The starting design was a 115-residue nanobody modelled against an HpcH/HpaI aldolase from Actinomycetes. All structures and binding outcomes described here were computed, not measured.

The target sequence, which may be one domain of the protein: MRKPAADTLRVSNTVLDVLKRGDVATALSIRLVRTPEIVLLARSAGFDAVFVDLEHSTITDDATSQINMTALAAGITPLIHVRSAYAETIGAGLDGGALGIIVPHVDSVEDAEAAVKAARYAPRGERGISSALPFFDFRAVQPEAATAAVDAATLVIAMVESQTALDRIDEIAAVDGVDVLLVGANDLTADIGVPGHHGSPEAWAAYRRVIGAAEAAGKFAGIGGVPIEGGVLREVIQAGMRFVSAGPEIRHLGRAVTAWNHEVRSAM

The starting nanobody: EVQLVESGGGLVQTGDSLRLSCAASGSRFDRHTMAWFRQAPGKQRELVARVAPSGGTNYADFAKVRFTISRDTAKQTVYLQMSSLRPEDTAVYYCAVIILRDRYWGQGTQVTVSS

Residues are numbered sequentially along each chain, not by an antibody scheme. The nanobody sat with all three CDR loops on the target. CDR1 lay along the target's Lys20 to Asp23, where a helix runs into a loop, and reached across to Glu215 on another helix. CDR2 met that second helix at Glu215 and Ala216. CDR3 covered the target's Gly218 to Phe220 and also touched Lys20, Arg124 and Asp179.

## Mutant 1: position 50

With methionine in place of Arg50 in CDR2, the nanobody came out ahead in the prediction. The arginine had hydrogen-bonded to the backbone of the target's Ala216, whereas methionine only grazed that residue. Meanwhile, the binder's His32 gained a hydrogen bond to the target's Gly22 backbone. An uncharged side chain may suit this alanine-rich end of the helix better than a long, charged one. This mutant became the running best.

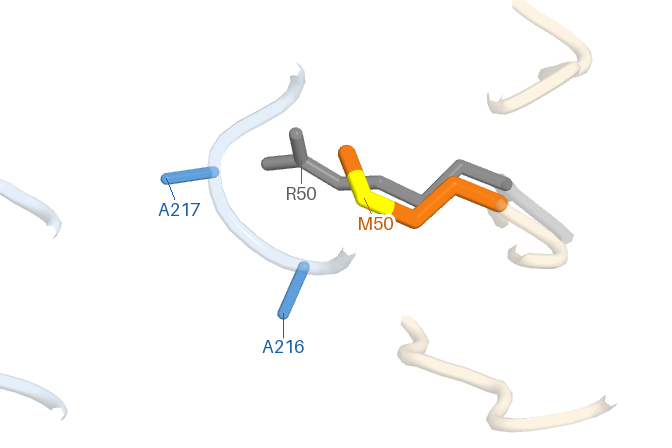
Methionine in place of Arg50 beside the target's Ala216 and Ala217, with the old side chain gray, the new one orange and target residues blue. Here and below, any dashes link polar atoms that lie close in one sampled model; only those that persist from model to model count as bonds in the text.

## Mutant 2: position 100

Valine in place of Leu100 in CDR3 was predicted to be strongly deleterious. Leucine had rested against the target's Asp179, Lys219 and Phe220, while its backbone hydrogen-bonded to that of Gly218. With valine the pose shifted, the backbone bond disappeared, and the side chain lay against Leu19, Lys20 and Phe220. Valine is shorter and branches closer to the backbone, so it probably could not fill the same space. Leucine stayed.

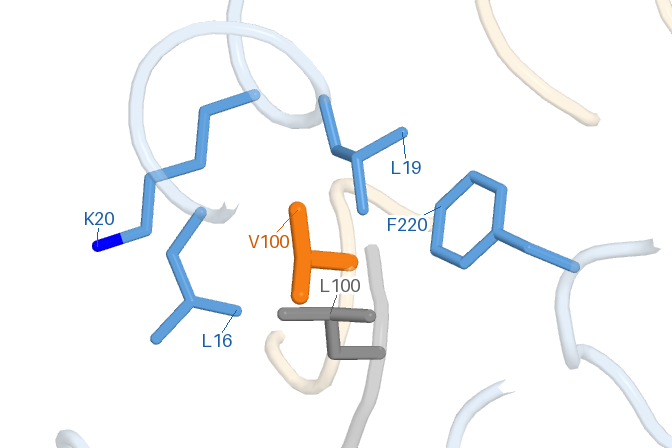
Valine in place of Leu100 with the target's Leu16, Leu19, Lys20 and Phe220, the old binder laid onto the new pose.

## Mutant 3: position 52

The predicted effect of glycine in place of Ala52 in CDR2 was positive. Alanine had pressed against the target's Glu215, which glycine hardly reached. Nearby, however, the binder's Thr33 now packed against Gly218, and Met50 against Ala216 and Ala217. Removing a methyl group may have let the nanobody settle closer to the helix, although the bond from His32 to Gly22 was lost, as was a salt bridge from the binder's Arg101 to Asp176. Gly52 joined Met50 in the running best.

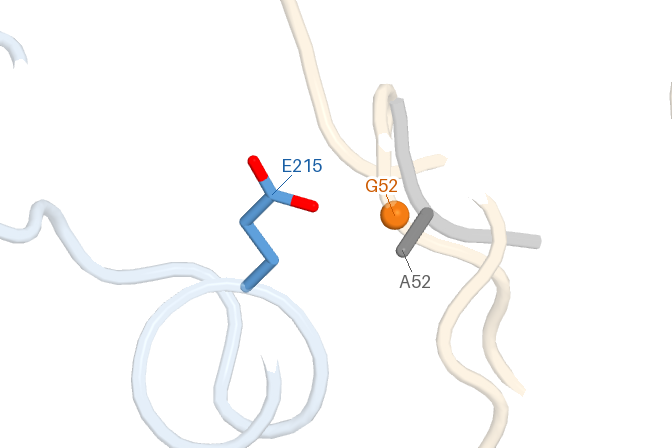
Glycine in place of Ala52 beside the target's Glu215.

## Mutant 4: positions 33 and 102

Leucine in place of Thr33 in CDR1, together with asparagine in place of Asp102 in CDR3, came out far behind in the prediction. Leucine still touched the target's Gly218 but, lacking a hydroxyl, gave up threonine's hydrogen bond to the Glu215 backbone. Uncharged asparagine could not keep aspartate's salt bridge with the target's Lys20. The binder also lost the packing of Met50 and the salt bridge from Arg28 to Asp23. Either mutation could have been responsible, and neither was kept.

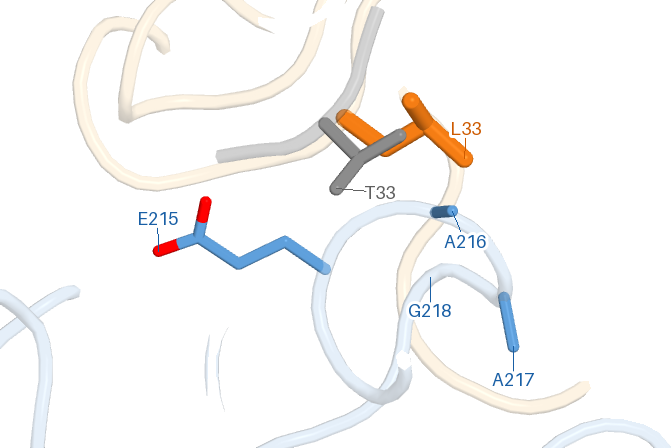
Leucine in place of Thr33 beside the target's Glu215, Ala216, Ala217 and Gly218.

## Mutant 5: position 32

Phenylalanine in place of His32 in CDR1 was predicted to be neutral. Histidine had hydrogen-bonded to the backbone of the target's Lys20 and leaned on Lys20 and Phe220. Phenylalanine lost the bond but extended the packing to Arg21 and Gly22. The two effects may have cancelled, or the position may matter little. The running best kept histidine.

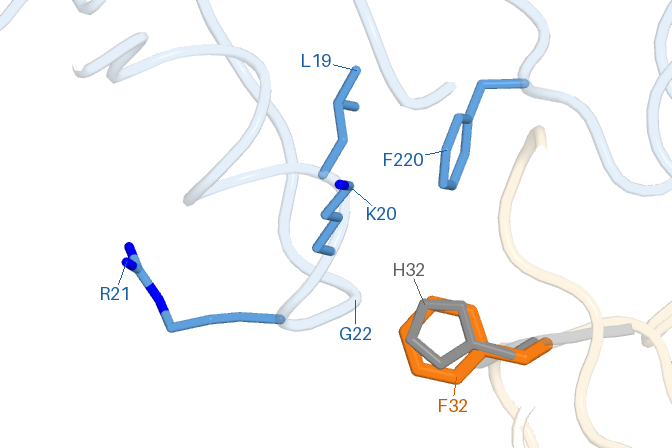
Phenylalanine in place of His32 with the target's Leu19 to Gly22 and Phe220.

## Mutant 6: positions 54 and 56

Arginine in place of Ser54 and serine in place of Gly56, both in CDR2, were together predicted to be beneficial. Ser54 had hydrogen-bonded to the target's Glu215 and to the backbone of Ala239. Arginine kept the Ala239 bond, formed a salt bridge with Glu215 and packed against Glu215 and Gly240, though it also brought its charge near the target's Arg242. Ser56 touched Gly212, where glycine had made no lasting contact.

Elsewhere, the binder's Arg31 moved its hydrogen bond from the Gly22 backbone to that of Arg21, Arg28 lost its salt bridge, and Met50 let go of Ala216. Charge pairing and wider coverage of the helix are both plausible reasons for the gain, but their shares could not be separated. Both mutations entered the running best.

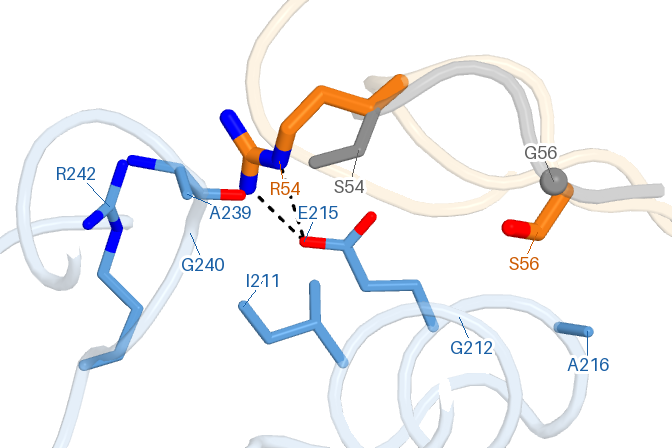
Arginine in place of Ser54 and serine in place of Gly56, with target residues including Gly212, Glu215, Ala239, Gly240 and Arg242.

## Mutant 7: position 53

Threonine in place of Pro53 in CDR2 came out behind in the prediction. Proline had simply packed against the target's Glu215. Threonine hydrogen-bonded to it through both backbone and side chain, and the binder's Arg54 and Ser56 gained hydrogen bonds too. These contacts do not explain the result. Proline's ring may have been useful for holding the loop in shape, and it was retained.

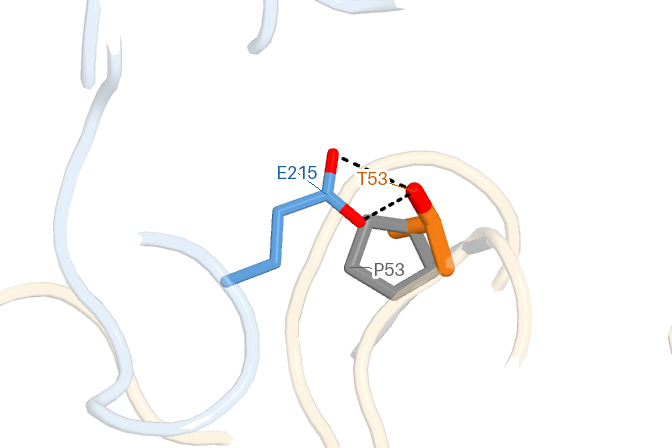
Threonine in place of Pro53 beside the target's Glu215.

## Mutant 8: positions 99 and 102

The predicted effect of threonine in place of Ile99 plus glycine in place of Asp102, both in CDR3, was strongly negative. Isoleucine had lain against the target's Lys20 and Phe220, and aspartate had paired with the charge of Lys20. The mutant could not be placed reliably on the target, so its contacts are unknown. Shrinking a hydrophobic side chain while removing a salt bridge may have loosened the hold around Lys20. The pair was discarded.

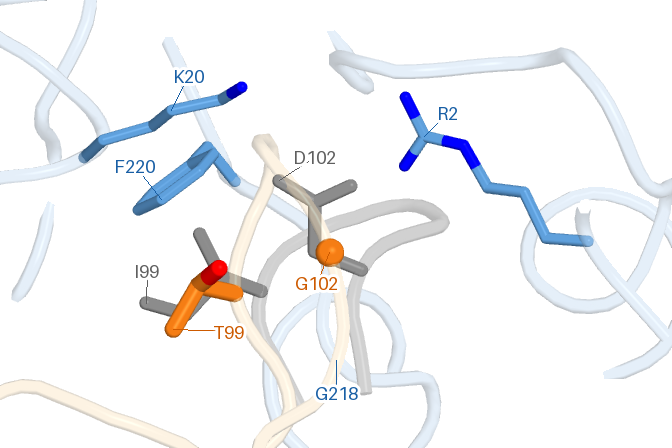
Threonine in place of Ile99 and glycine in place of Asp102, laid onto the earlier design's pose, with the target's Arg2, Lys20, Gly218 and Phe220.

## Mutant 9: positions 54 and 99

A mutant with histidine in place of Arg54 and glutamate in place of Ile99 was predicted to be deleterious. Histidine hydrogen-bonded to the target's Glu215 and packed against Glu215 and Ala239, but arginine's salt bridge was gone. Glutamate touched Lys20 without forming a salt bridge and lost isoleucine's contact with Phe220, plausibly because a carboxylate is a poor partner for an aromatic face. Either change could explain the setback, and the running best stood.

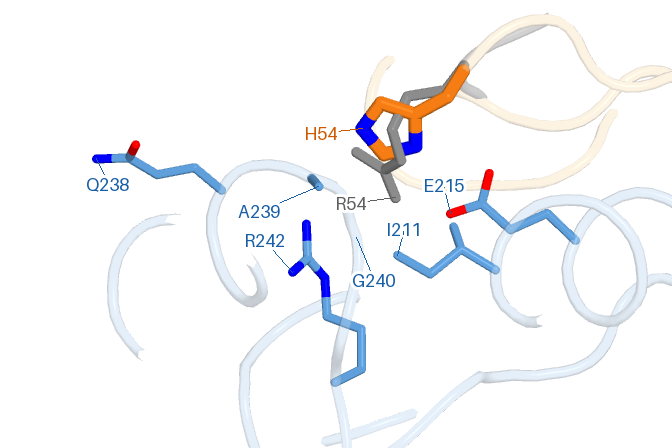
Histidine in place of Arg54, with target residues including Glu215, Ala239, Gly240 and Arg242.

## Mutant 10: position 32

Glutamine in place of His32 left the prediction about level. Histidine's hydrogen bond and packing at the target's Lys20 vanished, and glutamine found no stable partner. Together with the phenylalanine result, this suggested that the position contributed little despite lying at the interface. Histidine remained.

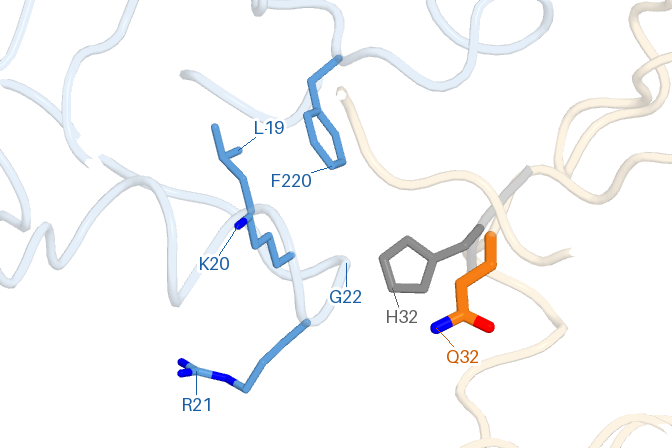
Glutamine in place of His32 with the target's Leu19 to Gly22 and Phe220.

## Mutant 11: position 31

For lysine in place of Arg31 in CDR1, the predicted effect was negligible. Arginine had hydrogen-bonded to the target's Arg21 backbone, touched Gly22 and formed a salt bridge with Asp23. Lysine kept only the Gly22 contact, but the binder's Arg28 took over the salt bridge, which may have compensated. The mutation was not carried forward.

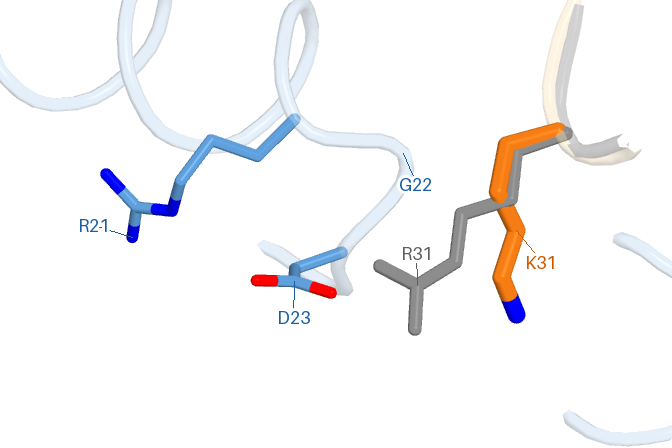
Lysine in place of Arg31 beside the target's Arg21, Gly22 and Asp23.

## Mutant 12: position 28

Methionine in place of Arg28 in CDR1 came out roughly even in the prediction. Arginine had rested on the target's Arg21, while methionine merely brushed Lys20. In the running best it was the binder's Arg31 that paired with Asp23, so Arg28 probably had little to lose. The running best was unchanged.

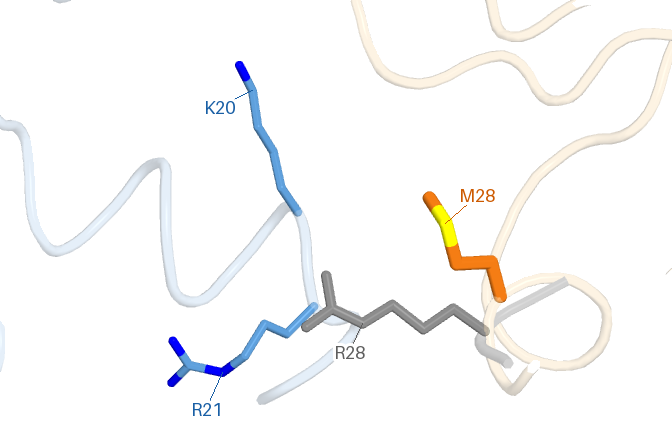
Methionine in place of Arg28 beside the target's Lys20 and Arg21.

## Mutant 13: position 33

Lysine in place of Thr33 put the nanobody far behind in the prediction. Lysine still touched the target's Gly218, but it traded the hydrogen bond to the Glu215 backbone for one to the Ala216 backbone and packed against Ala216. The binder's Met50 lost contact with Ala217, and Arg54 with Gly240. A long side chain seems to have crowded a spot that small, polar threonine fitted, a reading also consistent with the earlier leucine double mutant. Threonine stayed.

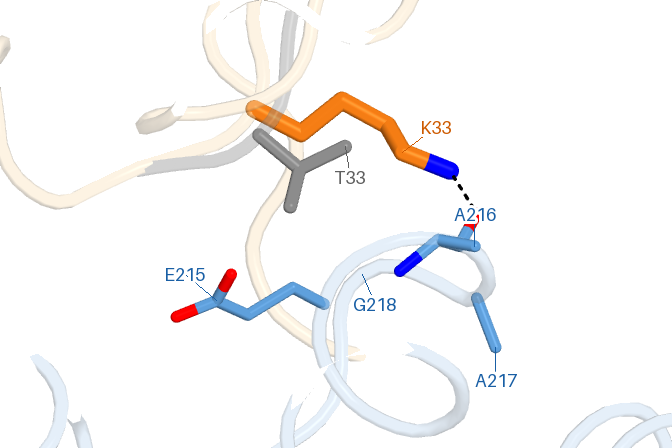
Lysine in place of Thr33 beside the target's Glu215, Ala216, Ala217 and Gly218.

## Mutant 14: position 101

Proline in place of Arg101 in CDR3 was predicted to be highly deleterious. In the running best, arginine had packed against the target's Arg124 and formed a salt bridge with Asp176, despite the nearby positive charges of Arg120 and Arg124. The mutant yielded no dependable pose. Proline both removes the charge and constrains the backbone, so lost contacts or a distorted loop could be responsible. It was not adopted.

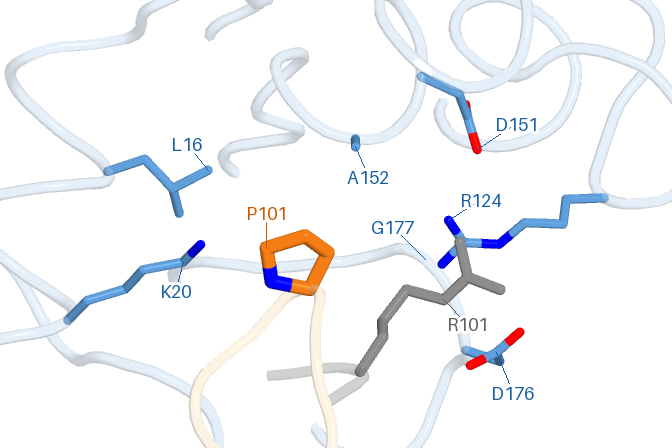
Proline in place of Arg101, with target residues including Lys20, Arg124, Asp151 and Asp176.

## The final design and what the target wants

The best design overall was mutant 6, carrying Met50, Gly52, Arg54 and Ser56, all in CDR2. It came out far ahead of the start in the prediction, with a confidently modelled interface.

Its sequence: EVQLVESGGGLVQTGDSLRLSCAASGSRFDRHTMAWFRQAPGKQRELVAMVGPRGSTNYADFAKVRFTISRDTAKQTVYLQMSSLRPEDTAVYYCAVIILRDRYWGQGTQVTVSS

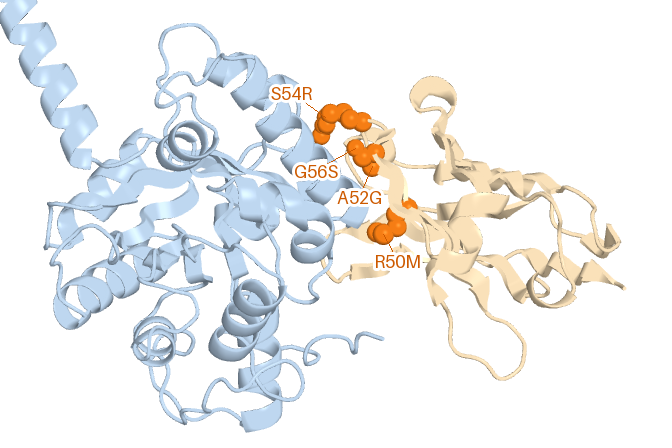
The whole final complex, with the target pale blue, the binder pale orange and side chains that differ from the start as orange spheres.

The predictions favor a CDR3 that grips the target around Lys20 and Phe220. Leucine at binder position 100 packed against Phe220 and bonded backbone to backbone with Gly218, and Arg101 reached Asp176. Hydrophobic Ile99 and acidic Asp102 also look worth keeping, though they were changed only in double mutants.

Along the target's Glu215 helix, the predictions favor a close fit: small, polar threonine at binder position 33, uncharged methionine at 50, glycine at 52 and proline at 53. Arginine at 54, facing Glu215, and serine at 56 were favored as a pair. Positions 28, 31 and 32 tolerated the substitutions tried.

The predictions argue against a long side chain at 33, valine at 100, proline at 101, and giving up Pro53 for extra hydrogen bonds.